# Substitutions at the interface between an antibody Fv and ribosomal protein uL18

The starting design was an antibody Fv modelled against the strands and adjoining loops of bacterial large ribosomal subunit protein uL18. All structures were predicted, and the consequence of each substitution was estimated from the computed interface rather than measured.

Target sequence: MIKRTDRKEGRSKRHRRVRVNVSGTSERPRLAVYRSLNHLYAQVIDDGASKTVAAASTVELKAKGNGMSEAAQVGKQIAAKAKAAGVNRVVFDRGGFLYHGRIKALADAAREAGLEF

Starting design: VH: EVQLVQSGAEVKKPGSSVKVSCKASGYTITGYGIHWVRQAPGQGLEWIGEIAANINFTKYNQKFKDRATLTVDKSTSTAYMELSSLRSEDTAVYYCARQDEDNDDPTVAVWGQGTLVTVSS VL: DIQMTQSPSSVSASVGDRVTITCKASQSISDDLAWYQQKPGKSPKLLIYKVGNLASGVPSRFSDSGSGTDFTLTISSLQPEDFATYFCQQYYSEPVTFGGGTKVEIK

Numbering runs sequentially along each chain. Binder residues are labelled heavy or light, and unlabelled residues belong to the target.

CDR-H2 lay across the target's strands, with heavy I55 against A32, Y34, Q43 and I45, and heavy F57 against Y34 and Y41. CDR-H1 reached N21 and G96, while CDR-H3 met Y34, R35, L37 and R102. The light chain contacted N38 through CDR-L3. Each variant was built on and compared with the working design, meaning the best design up to that point.

## The Y34 strand and its surroundings

Heavy G33L + heavy D102I was expected to reduce affinity sharply. Heavy G33 had only grazed Y34, and heavy D102 had no consistent partner. The variant could not be placed reliably on the target. Leucine may have needed more room than the glycine site offered, although neither substitution was tested alone.

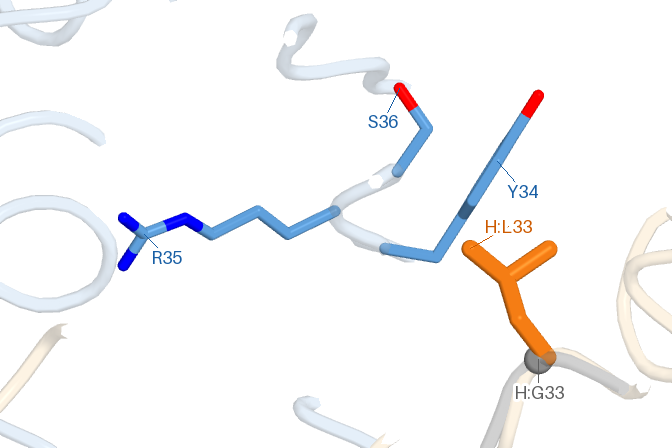
Heavy G33L is shown near target Y34, R35 and S36, with the old side chain gray, the new one orange and target residues blue. Only one of the repeated predictions is pictured each time, with dashes for its possible hydrogen bonds; only those that persist from model to model count as bonds in the text.

A large reduction in affinity was also expected for heavy G33A + light Y92I. The original residues had made only marginal contact with Y34 and N38, respectively, and the variant had no dependable pose. Even a methyl group may have been unwelcome at heavy 33, but losing the aromatic ring at light 92 could also have mattered.

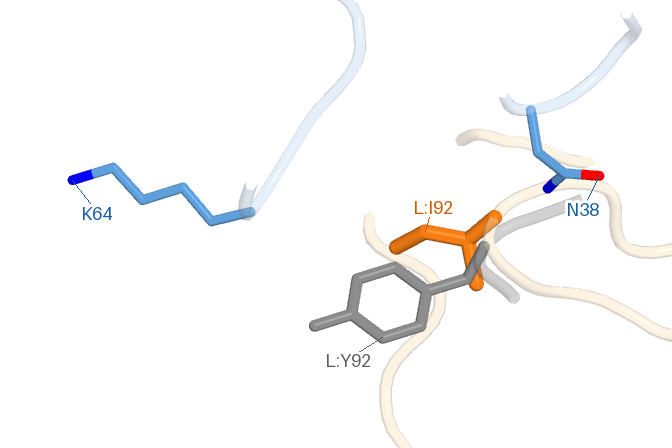
Light Y92I is shown with target N38 and K64.

Heavy I55D + heavy E101W was expected to reduce affinity greatly. Heavy I55 had rested on A32, Y34, Q43 and I45, whereas heavy E101 had only skirted R35, G96 and L98. No reliable complex emerged. Burying a carboxylate against a largely nonpolar patch was a plausible cause, with the bulk of tryptophan a possible further burden.

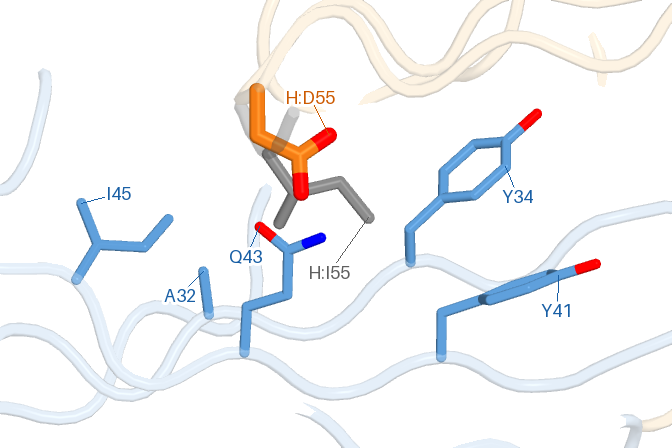
Heavy I55D, laid onto the earlier design's pose, is shown with target A32, Y34, Y41, Q43 and I45.

For heavy T28F + heavy E50Y, the expected affinity was again much reduced. Heavy T28 had lain loosely beside R19 and N21, and heavy E50 had formed a hydrogen bond with Y34. A tyrosine in place of that carboxylate may have crowded Y34, but the variant's pose was too uncertain to show this.

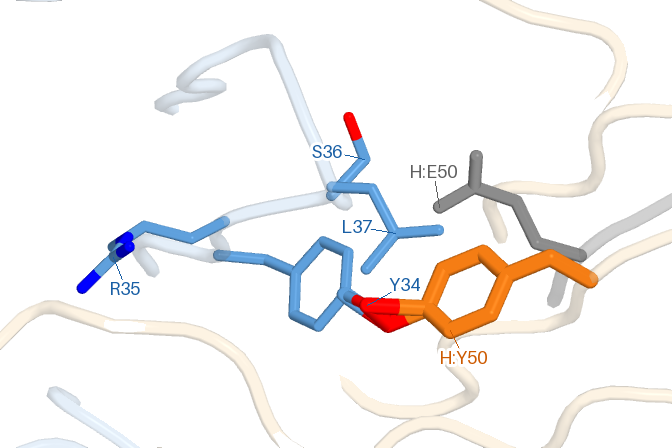
Heavy E50Y is shown beside target Y34, R35, S36 and L37.

Heavy N103T + light S93T was expected to leave affinity about unchanged and was not retained. Heavy T103 kept the backbone hydrogen bond to R35, leaned on L98 and bonded to H100, while light T93 stayed at the fringe of N38. Hydrogen bonds from heavy Y32 to G96 and from light Y91 to N38 disappeared, perhaps offsetting the gains.

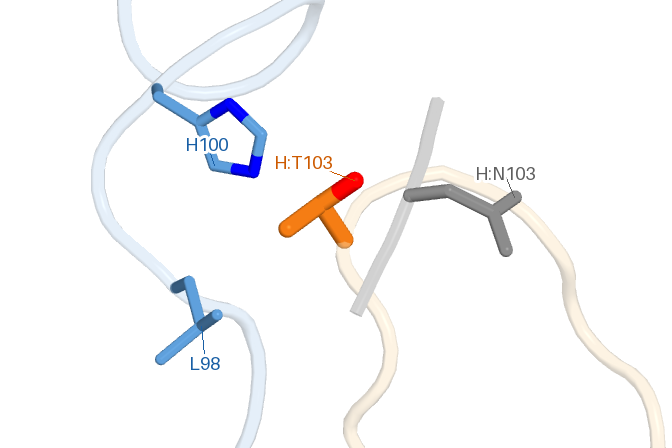
Heavy N103T is shown with target L98 and H100.

A steep reduction in affinity was expected from heavy I55N + heavy N56Q. Heavy I55 had covered the patch around A32 and I45, while heavy N56 had bonded to T52 and, through its backbone, to Q43. The variant found no trustworthy pose. Like aspartate earlier, neutral asparagine put a polar group at heavy 55, suggesting a need for hydrophobicity there, although both came with another substitution.

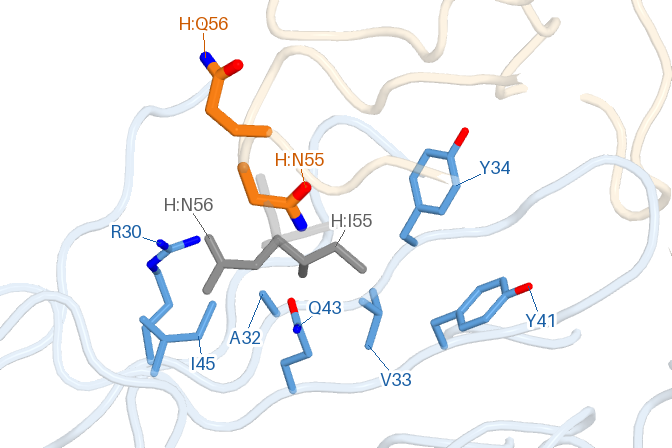
Heavy I55N + heavy N56Q is shown among target residues including A32, Y34, Q43 and I45.

Heavy G26P + heavy G33P was expected to reduce affinity. Heavy 26 had no lasting contact before or after, whereas heavy P33 pressed against Y34 and F97. CDR-H3 gained contacts, but hydrogen bonds from heavy Y32 to G96, heavy N54 to V33 and heavy N56 to Q43 were lost. Together with the leucine and alanine variants, this suggested that glycine's small size or backbone freedom suited heavy 33.

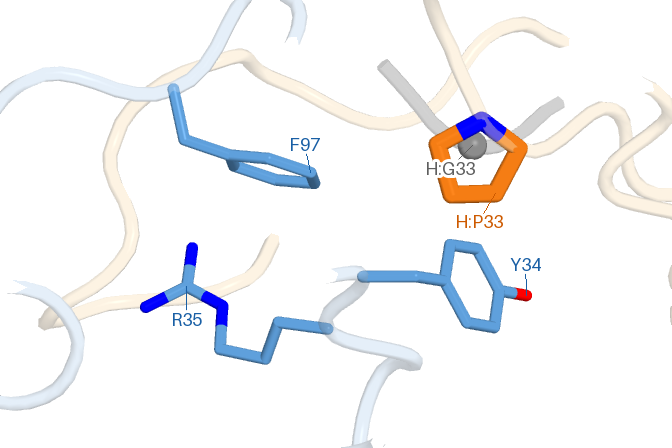
Heavy G33P is shown with target Y34, R35 and F97.

## The loops around L37 and R102

Reduced affinity was expected for heavy E50N + heavy P106F. Heavy N50 preserved the hydrogen bond to Y34, and heavy F106 touched S36 as well as the proline's partner, L37. However, the binder shifted, separating heavy H35 from L37, loosening heavy Q99 from Y34 and bringing heavy K74 near the similarly charged R30. The larger ring may have forced this rearrangement.

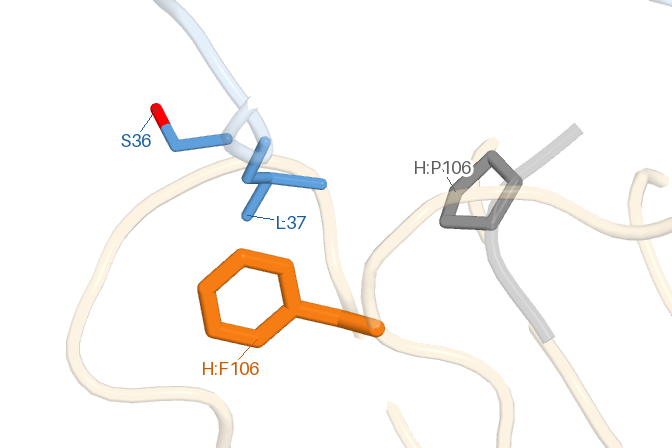
Heavy P106F is shown with target S36 and L37, with the old binder laid onto the new pose.

Heavy V108I + light E94D was expected to enhance affinity greatly, and it replaced the starting sequence as the working design. Heavy I108 packed against L37, which the shorter valine had scarcely reached. Light D94 gave up the glutamate's packing on N38 for glancing contact with N38 and H39. Elsewhere, heavy Q99 gained contact with L37 and heavy K59 bonded to Y41, while heavy Y32 lost its bond to G96. Fuller burial of the hydrophobic L37 was a reasonable explanation, though the substitutions were not separated.

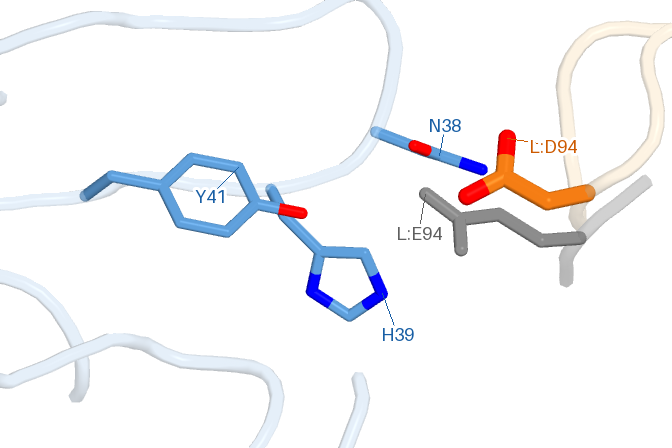
Light E94D is shown with target N38, H39 and Y41.

On this new background, heavy Q99N + heavy N103D was expected to reduce affinity. The shorter heavy N99 kept its bond to the R35 backbone and met F97, but no longer engaged Y34, S36 or L37. Heavy D103 exchanged the asparagine's contacts, including bonds to the L98 and H100 backbones, for salt bridges with R35 and R102. Meanwhile, heavy D104 lost its own bridge to R102 and heavy P106 left L37. The added charge may therefore have competed with an existing pairing.

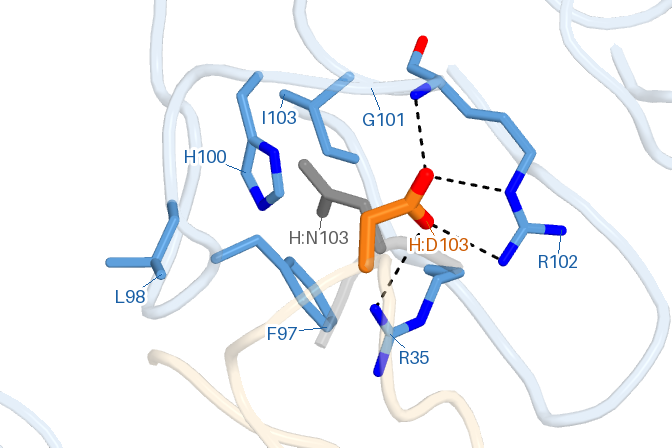
Heavy N103D is shown among target residues including R35, L98, H100, G101 and R102.

Heavy Q99M + heavy N103F was likewise expected to reduce affinity. Heavy M99 retained only the packing against L37, and heavy F103 made no stable contact where asparagine had engaged R35, L98, H100 and I103. Neither nonpolar side chain could reproduce an amide's hydrogen bonds, which probably contributed to the decline.

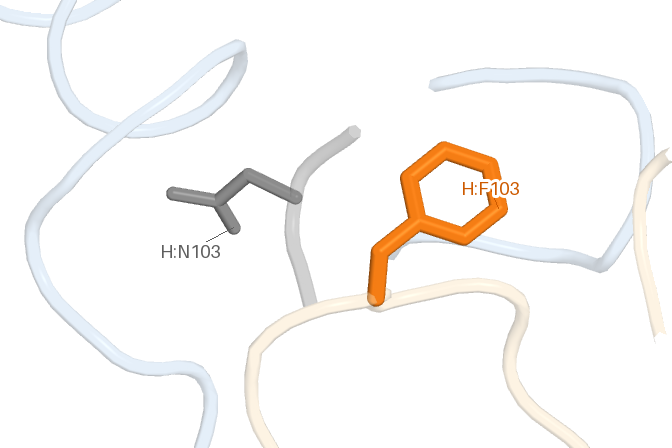
Heavy N103F is shown with the old binder laid onto the new pose and no target residue near enough to draw.

Enhanced affinity was expected for heavy D105E + light Y92K, and both substitutions entered the working design. Heavy 105 moved from faint contact with K8 to faint contact with R35 and R102. Light K92 lay loosely near N38 and K64, without the backbone bond to N38 that tyrosine had made in the preceding working design. Heavy K59 switched its hydrogen bond from Y41 to N38. Glutamate's longer reach toward the arginines may have helped, but these contacts did not clearly explain the gain.

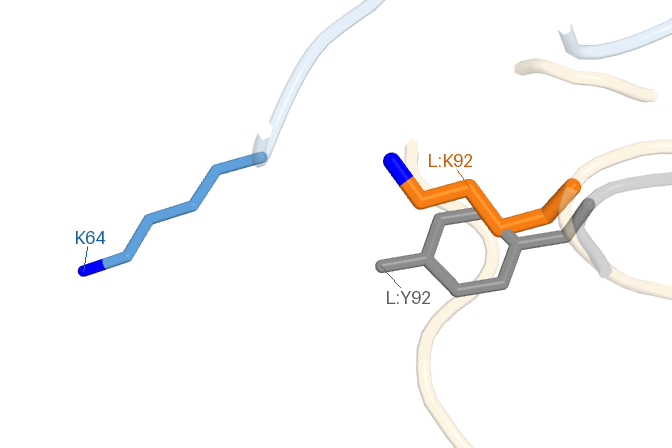
Light Y92K is shown near target K64.

## The L37 site and the rim of the interface

Heavy H35F + heavy N56M was expected to reduce affinity. Heavy F35 sat against L37 as histidine had, but heavy M56 lost the backbone bond to Q43 and only brushed S50 and T52. The pose moved, heavy K59 returned from N38 to Y41, and heavy Q99 traded packing on Y34 and S36 for F97. As with glutamine earlier, a longer side chain may have fitted poorly at heavy 56.

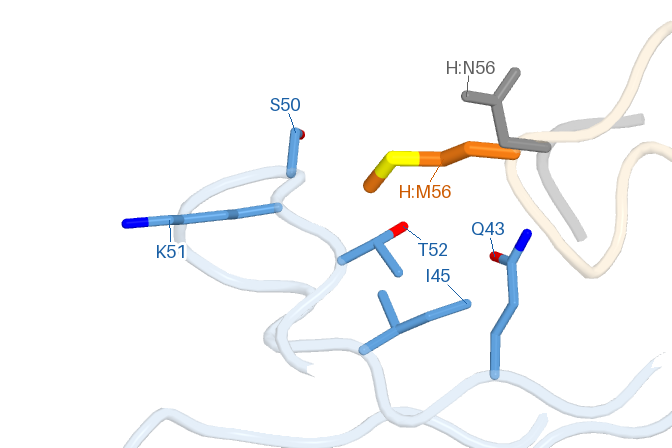
Heavy N56M is shown with target Q43, I45, S50, K51 and T52.

Heavy T30D + heavy P106V was expected to enhance affinity and was carried forward. Heavy D30 gave up the threonine's hydrogen bond to N21 and came just within reach of G95. Heavy V106 spread across R35, S36 and L37, where proline had met only L37. The backbone bond of heavy G31 moved from G96 to G95, heavy Y32 settled against F97 and heavy N56 regained its bond to T52, although heavy E50 lost packing on Y34 and heavy K59 its bond to N38. A compact branched residue may have suited heavy 106 better than phenylalanine, but the adjustment of CDR-H1 could equally have contributed.

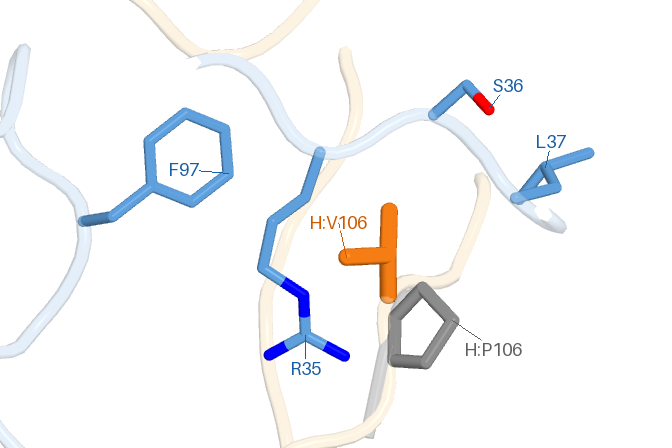
Heavy P106V is shown with target R35, S36, L37 and F97.

No appreciable change in affinity was expected from light Y91F + light S93T, so the working design stood. Light F91 kept both the packing on L37 and the backbone bond to N38, neither of which required the tyrosine hydroxyl. Light T93, like serine, hardly engaged N38. Light K92 lost a hydrogen bond to the K64 backbone without evident cost.

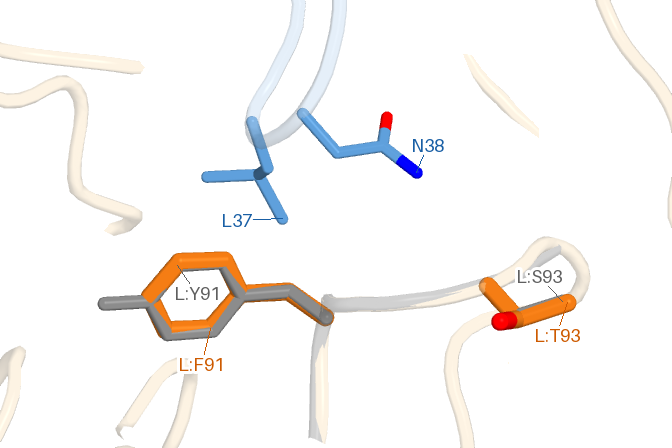
Light Y91F + light S93T is shown with target L37 and N38.

Heavy A52F + heavy N54Q was expected to reduce affinity. Heavy F52 still contacted Y34, but heavy Q54 turned to R19, abandoning the asparagine's bonds to R30 and V33. As the binder shifted, heavy I55 lifted off A32 and Y34, and heavy G31 reverted from G95 to G96. The added bulk may have kept CDR-H2 from lying close against the strands.

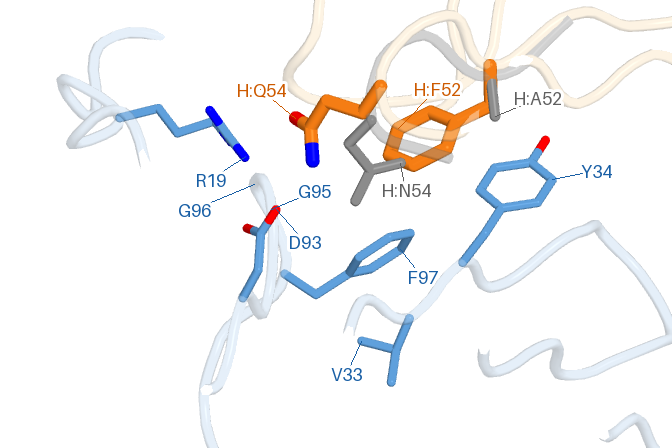
Heavy A52F + heavy N54Q is shown among target residues including R19, V33, Y34, G95 and G96.

## The interface as a whole

The best design overall carried heavy T30D + D105E + P106V + V108I and light Y92K + E94D. Its interface was predicted with confidence, and its expected affinity was greatly enhanced over that of the starting design.

Final design: VH: EVQLVQSGAEVKKPGSSVKVSCKASGYTIDGYGIHWVRQAPGQGLEWIGEIAANINFTKYNQKFKDRATLTVDKSTSTAYMELSSLRSEDTAVYYCARQDEDNDEVTIAVWGQGTLVTVSS VL: DIQMTQSPSSVSASVGDRVTITCKASQSISDDLAWYQQKPGKSPKLLIYKVGNLASGVPSRFSDSGSGTDFTLTISSLQPEDFATYFCQQYKSDPVTFGGGTKVEIK

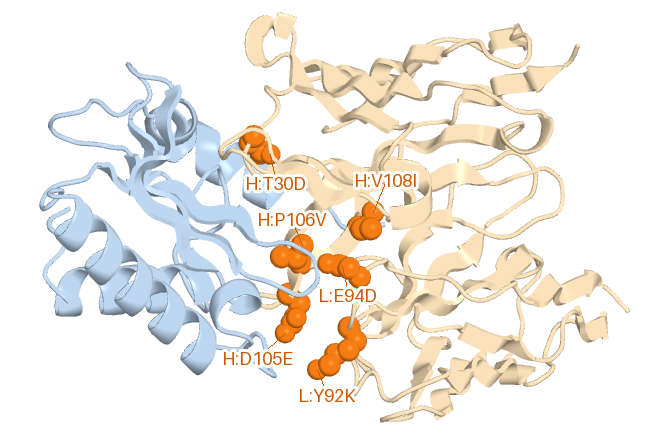
The whole final complex is shown with the target pale blue, the binder pale orange and side chains that differ from the start as orange spheres.

Because substitutions came in pairs, preferences at single positions remained inferences. On the target's strands, the predictions favored hydrophobic heavy I55 and aromatic heavy F57, alongside small heavy G33 and heavy A52 near Y34. Heavy E50, heavy N54 and heavy N56 supplied hydrogen bonds around this patch, and heavy Q99 provided an amide long enough to link Y34 with the R35 backbone.

Around L37, they favored moderately sized aliphatic residues, heavy V106 and heavy I108, together with heavy H35 and either tyrosine or phenylalanine at light 91. The basic R35 and R102 were matched by salt bridges from acidic heavy E101, heavy D104 and heavy E105, while a small, neutral polar residue appeared to suit heavy 103. N38 was held by light D94 and the CDR-L3 backbone.

The predictions disfavored variants that made heavy 55 polar, replaced the glycine at heavy 33, enlarged the residues at heavy 50, 52, 54 or 56, shortened or removed the amide side chain at heavy 99, or put phenylalanine at heavy 106. Added contacts tended not to improve predicted affinity when existing ones around Y34 and L37 were displaced.